Designing a minibinder against an Mrr domain protein

The target is a type IV restriction endonuclease Mrr domain-containing protein from Atopobium minutum, or possibly one domain of it.

Target sequence: MSRQRAKGTRFETAIVRWLCSRTNNDGSTIYRKALSGMRDTGDIHIEAHGMIGIIEAKDHKQVAHALVERWQGQTIAERNNAHAEFGLLVIHTAGCGATEKSPTFGRNVVRMTLRDLSRISSAVIRIDGHEDSLWVQITLDDLLTLLED

Starting binder, 92 residues: NEEEFYFEWSADSSDQEEFLEAAAEVLEKVFEGGAAAAPAEAANIHVEVEDKDHASIKFKFKKLTIRIVFNREQYEKFKAAVEEIEKKEEER

Here is the predicted structure of the unmutated complex.
Amino acid sequence: MSRQRAKGTRFETAIVRWLCSRTNNDGSTIYRKALSGMRDTGDIHIEAHGMIGIIEAKDHKQVAHALVERWQGQTIAERNNAHAEFGLLVIHTAGCGATEKSPTFGRNVVRMTLRDLSRISSAVIRIDGHEDSLWVQITLDDLLTLLED
Amino acid sequence: NEEEFYFEWSADSSDQEEFLEAAAEVLEKVFEGGAAAAPAEAANIHVEVEDKDHASIKFKFKKLTIRIVFNREQYEKFKAAVEEIEKKEEER
Repeated sequence: MSRQRAKGTRFETAIVRWLCSRTNNDGSTIYRKALSGMRDTGDIHIEAHGMIGIIEAKDHKQVAHALVERWQGQTIAERNNAHAEFGLLVIHTAGCGATEKSPTFGRNVVRMTLRDLSRISSAVIRIDGHEDSLWVQITLDDLLTLLED
Repeated sequence: NEEEFYFEWSADSSDQEEFLEAAAEVLEKVFEGGAAAAPAEAANIHVEVEDKDHASIKFKFKKLTIRIVFNREQYEKFKAAVEEIEKKEEER
């Protein structure tokens, strides 16, 4: 039971509150998952455009490329474990607030595969056979735009 | 009613292929260090280099700023995919 775990839990809650507040969602389709540790299916359940997705949330002091790449792999595994149609990795970004009341919370980064981007948006970039291995980065503010479209 | 997921908000399809080819040329300079490919001059292509093994390309798509992120393995896969696109264009 580490400080890192406690920070992650608060960040998960902040993401849910922020998304629900900005999308007028009552928590029925965006909520923290109760049992994320047994067979890891992500931290947050989210539904968008009639599809089921998961969010993996990371709030760590030091964020290196190798760690992000490990988290990307975890996100895919959790998406698959949940039988979800898309998976999002949200990373607390240096210089951005970690709570939903922060004016910079929307600047925290979101990563997803190119394939999952094409599933939740009309921003389609076609690269045959590689859409699931290539990753994109946007912000939480950008994610709101994708969820509304 | 509409299903927003199915609305297409893509760039012009001809511009997408040109964008991908130009992006591959820029990334080659980053990852291979001095490839002699012709310069890519697309107004919306920007490369961001983090180190010799990590880069991203940034473009604007309507109101979104999207980054495609690459490590060396992802660059190699991307380059191979773009070469297949170029091959199909030449076979026309």

The target's site includes a loop stretch from S121 to L134, a strand from W135 to I138, and helix residues such as H65, E69, T145 and L146. All structures and binding outcomes here are computed, not measured. Mutations are always in the binder, and each mutant is compared with the current lead, initially the starting binder.

Loop residue E8 grazes target S122, and loop residue K63 rests against target T145. Does E8D+K63I enhance predicted affinity?

Result: No, it is greatly diminished. I63 still meets T145, but D8 has no lasting contact. Binder F61 replaces F59 against target I125, and binder Q16 loses its hydrogen bond to the target's V124 backbone. Neither mutation can be blamed alone.

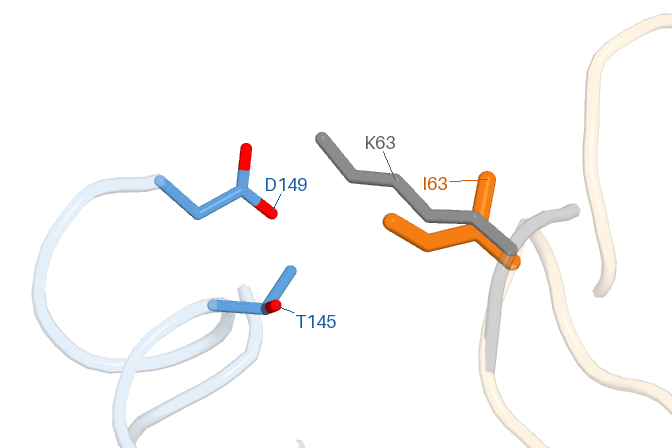
K63I near target T145 and D149, with the old side chain gray, the new one orange and target residues blue. The close-ups each come from a single predicted structure, whose polar contacts are dashed; some don't hold up in repeat predictions, and the text doesn't count them.

H54, on the second strand, lies against target H65. Does H54N tend to improve or spoil predicted binding?

Result: It spoils it badly. N54 still touches H65, but the Q16 bond to target V124 goes. A small amide may substitute poorly for the ring.

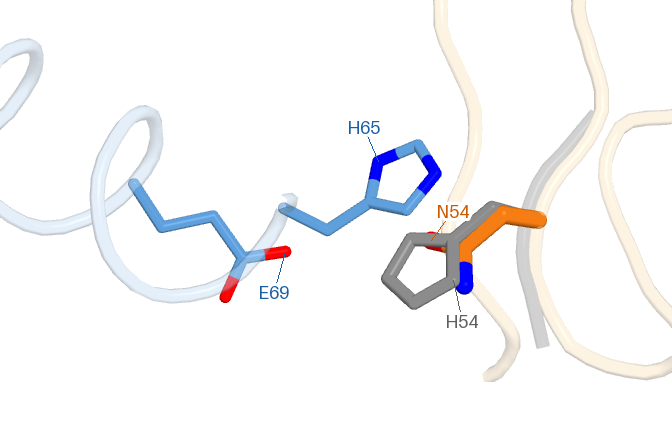
H54N with target H65 and E69.

E50, on the first strand, hydrogen-bonds to target H65 alongside H54. If we introduce E50M+H54Q, does predicted binding go down?

Result: Yes, it drops sharply, and the binder cannot be placed reliably. Methionine cannot replace glutamate's hydrogen bond, which may matter, although both partners of H65 change together.

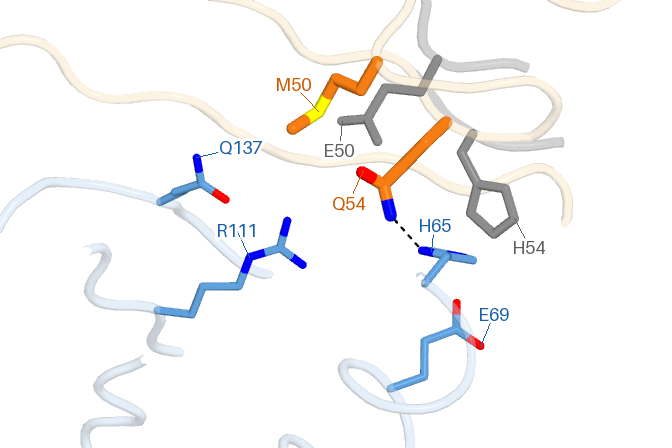
E50M+H54Q with target H65, E69, R111 and Q137.

L20, in the first helix, contacts target I127, while T65, on the third strand, skims target Q137, I138 and D142. Does L20E+T65V raise predicted affinity?

Result: No, it falls steeply, with no trustworthy placement. A charge beside the nonpolar I127 is a plausible cause, but the valine may contribute.

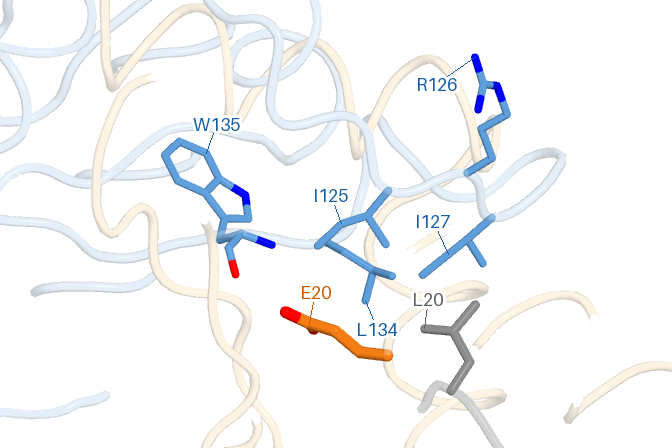
L20E laid onto the earlier design's pose, with target I125, R126, I127, L134 and W135.

Loop residue W9 has no consistent target contact. Does W9R help or harm predicted binding?

Result: It harms it greatly. R9 makes no steady contact either, and the Q16 bond to target V124 disappears. The tryptophan may help shape its loop.

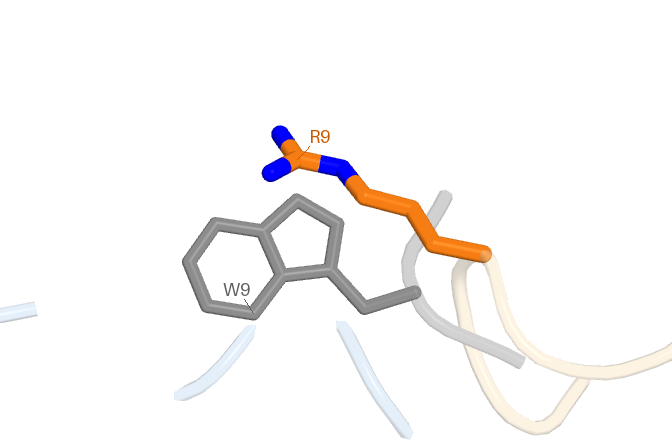
W9R, with the old binder laid onto the new pose and no target residue close enough to draw.

E4, in the same loop, also lacks a steady partner. With E4Q, does predicted binding go down?

Result: Yes, it drops. Q4 finds no partner, and the contacts do not explain the loss.

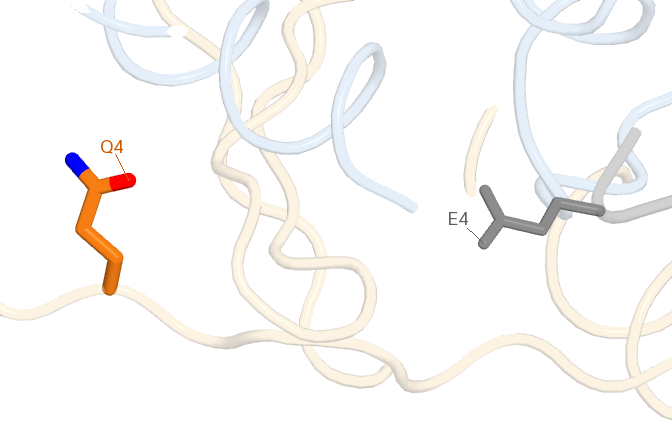
E4Q, with the old binder laid onto the new pose and no target residue in range.

K58, on the second strand, makes no regular contact with the target. Does K58T enhance predicted affinity?

Result: No, it is greatly diminished, and the binder's placement becomes uncertain. No lost lysine contact accounts for this.

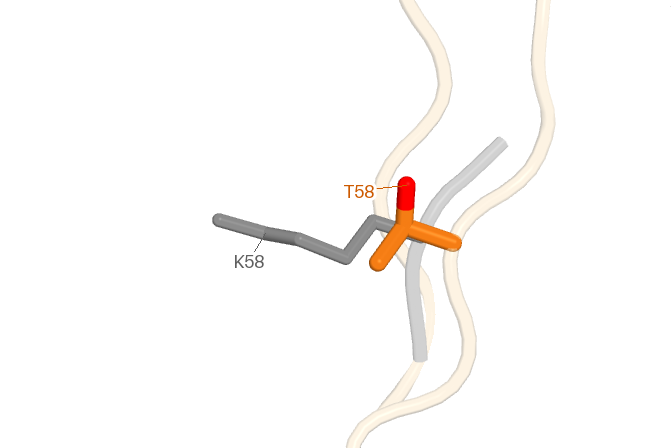
K58T, with no target residue close enough to draw.

I66, on the third strand, nestles against target V136 and I138. Does I66W improve or spoil predicted binding?

Result: It spoils it. W66 keeps those neighbours and also reaches target L117, A123 and L146, but the Q16 bond to target V124 is lost. The bulky ring may crowd the adjoining target loop, so extra contacts need not mean a better fit.

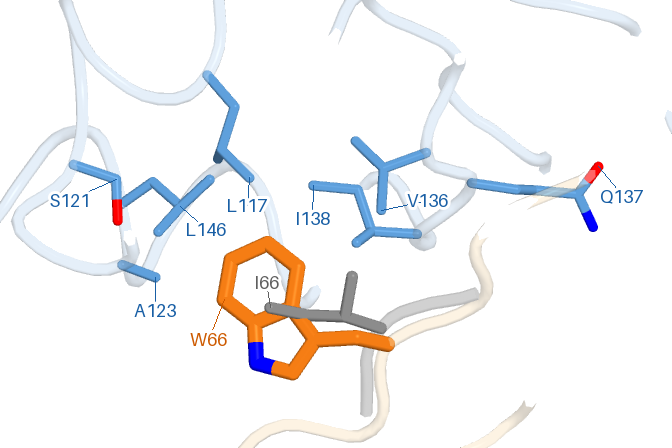
I66W with target L117, A123, V136, I138 and L146.

Loop residue F7 brushes target S122, and K77, in the third helix, leans on target H130. If we introduce F7W+K77R, does predicted binding fall?

Result: No, it holds about steady, and the lead is unchanged. W7 has no persistent contact, and R77 only grazes target H130 and S133. Both swaps preserve the general chemistry, which may be why the pair is tolerated.

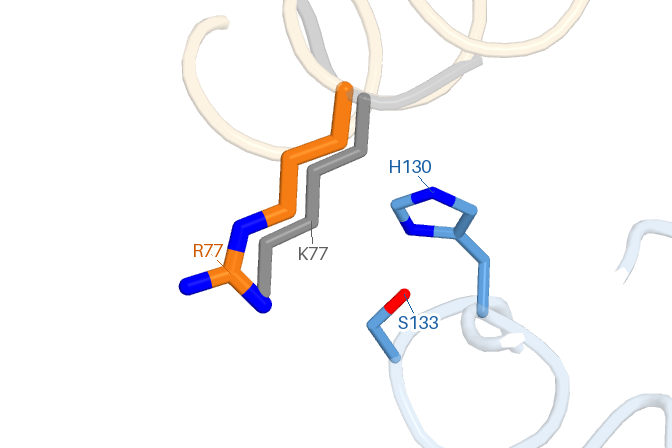
K77R with target H130 and S133.

Loop residue F5 sits against target S118. Does F5W strengthen predicted affinity?

Result: No, it weakens it. W5 no longer holds S118, and the Q16 bond to target V124 goes too. The larger ring may not fit there.

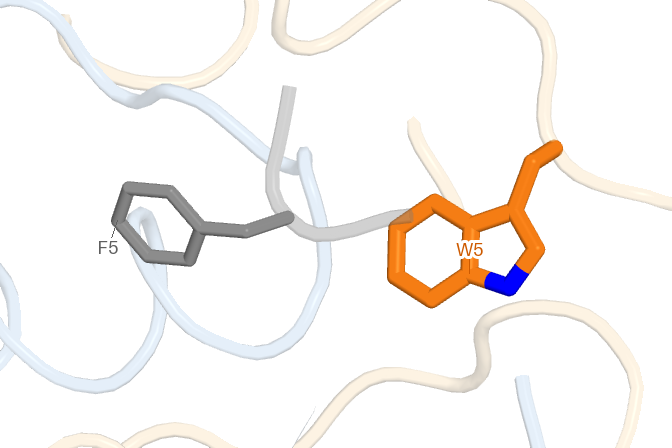
F5W, with the old binder laid onto the new pose and no target residue in range.

R67, on the third strand, forms a backbone-to-backbone hydrogen bond with target Q137. Does R67K help or harm predicted binding?

Result: It harms it greatly. K67 keeps that bond and presses against Q137, but the binder shifts. Binder E8 now pairs with the target's V124 backbone, Q16 releases target V124 and R126, and F59 leaves target I125. Positive charge alone seems insufficient here.

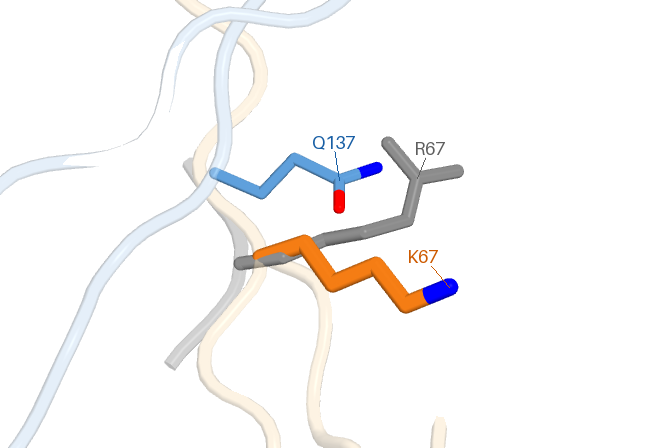
R67K with target Q137.

Helix residue K77 lies on target H130. With K77I by itself, does predicted binding go down?

Result: No, it goes up, and this mutant becomes the current lead. I77 stays on H130, although binder Q74 loses its hydrogen bond to the target's S133 backbone. A compact nonpolar side chain probably suits the histidine ring better than a flexible charged one.

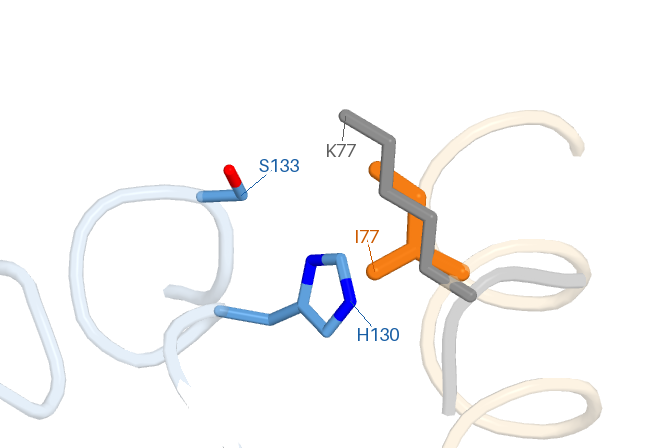
K77I with target H130 and S133.

In this lead, F59 on the second strand contacts target I125, and F70 on the third lightly touches target L134. Does F59E+F70V enhance predicted affinity?

Result: No, it is greatly diminished. The binder sits differently, and neither new residue holds a contact. Removing both rings, and putting a charge by I125, probably undermines the nonpolar packing.

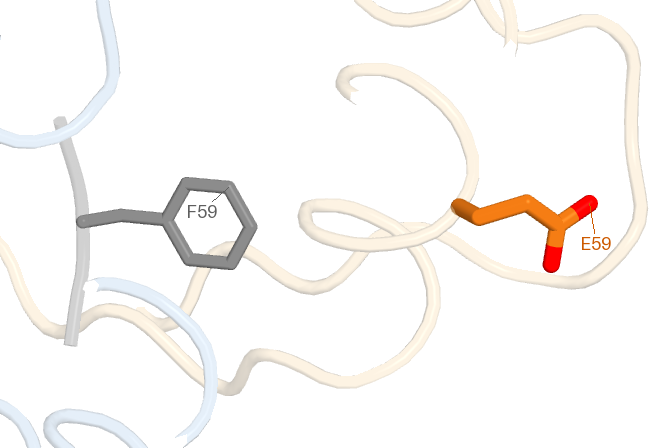
F59E, with the old binder laid onto the new pose and no target residue in range.

F61, on the second strand, covers target S122 and A123, while I77 rests on target H130. Does F61M+I77Q improve or spoil predicted binding?

Result: It spoils it badly, leaving no dependable pose. Losing the ring, making position 77 polar, or both could be responsible.

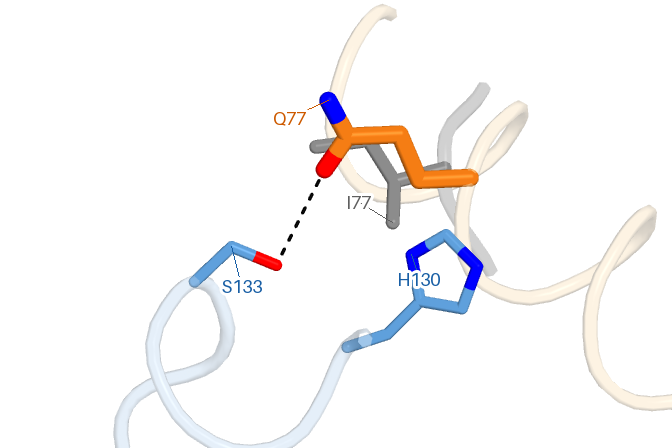
I77Q with target H130 and S133.

Loop residues G34 and A38 have no steady target partners. If we introduce G34T+A38L, does predicted binding fall?

Result: No, it rises, and both mutations join K77I in the current lead. Neither new residue engages the target, but binder W9 now meets target A123 and V124, and binder F61 reaches target L146. The effect is probably indirect and cannot be assigned to either mutation alone.

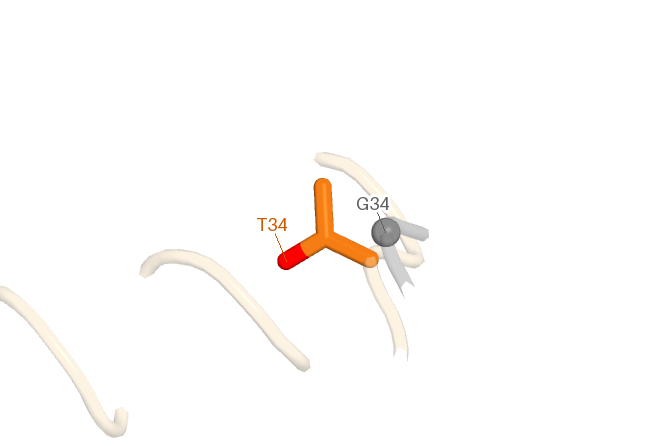
G34T, with no target residue close enough to draw.

R67 still pairs with the backbone of target Q137, while K79, in the third helix, has no regular contact. Does R67E+K79I raise predicted affinity?

Result: No, it falls steeply. E67 keeps the backbone bond and adds a hydrogen bond and packing with Q137, while I79 finds no partner. Binder H54 loses a hydrogen bond to target E69, and F61 leaves target S122 and L146. As with R67K, losing arginine may unsettle distant contacts, though K79I could contribute.

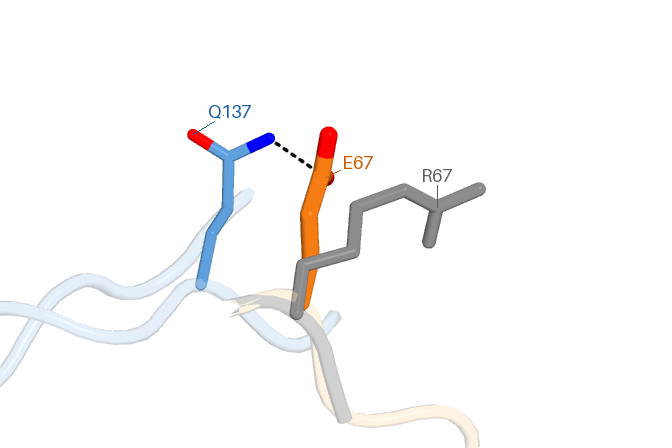
R67E with target Q137.

The best design overall carries G34T+A38L+K77I. It is predicted to bind better than the start, with a confidently modelled interface.

Final sequence: NEEEFYFEWSADSSDQEEFLEAAAEVLEKVFEGTAAALPAEAANIHVEVEDKDHASIKFKFKKLTIRIVFNREQYEIFKAAVEEIEKKEEER

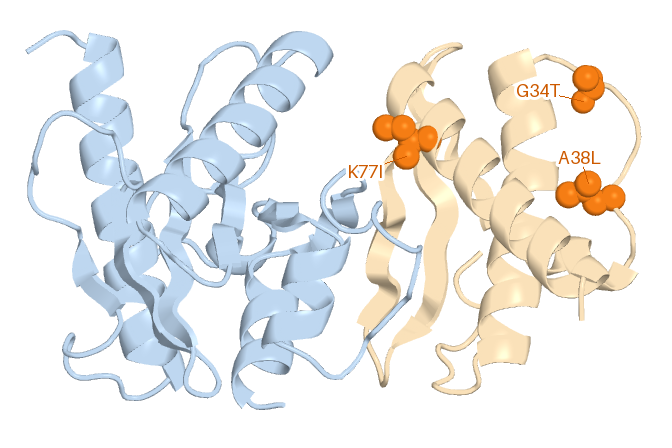
The final complex, with the target pale blue, the binder pale orange and side chains that differ from the start as orange spheres.

The predictions favor a binder that pairs with the target's strand, through backbone bonds from R67 to target Q137 and V69 to target W135, preferably keeping arginine at 67. Nonpolar side chains surround this pairing: binder L64 and I66 cover target L146, V136 and I138, while binder W9, L20, F59, F61 and F78 line the target loop from S122 to I127. Isoleucine is favored over lysine at 77, against target H130.

Polar contacts complete the modelled interface. Binder Q16 bonds to the backbone of target V124 and R126, and the V124 bond is missing in many weaker mutants. Binder E50, H54 and N71 engage target H65 and E69, while binder K62 and K88 form salt bridges with target D149 and D128.

The predictions argue against tryptophan at 5 or 66, arginine at 9 and asparagine at 54. Less certainly, since these come with other mutations, they disfavor negative charge facing target I125 or I127. Positions without target contacts also need care: the models favor keeping E4 and K58, and adopting T34 and L38 together.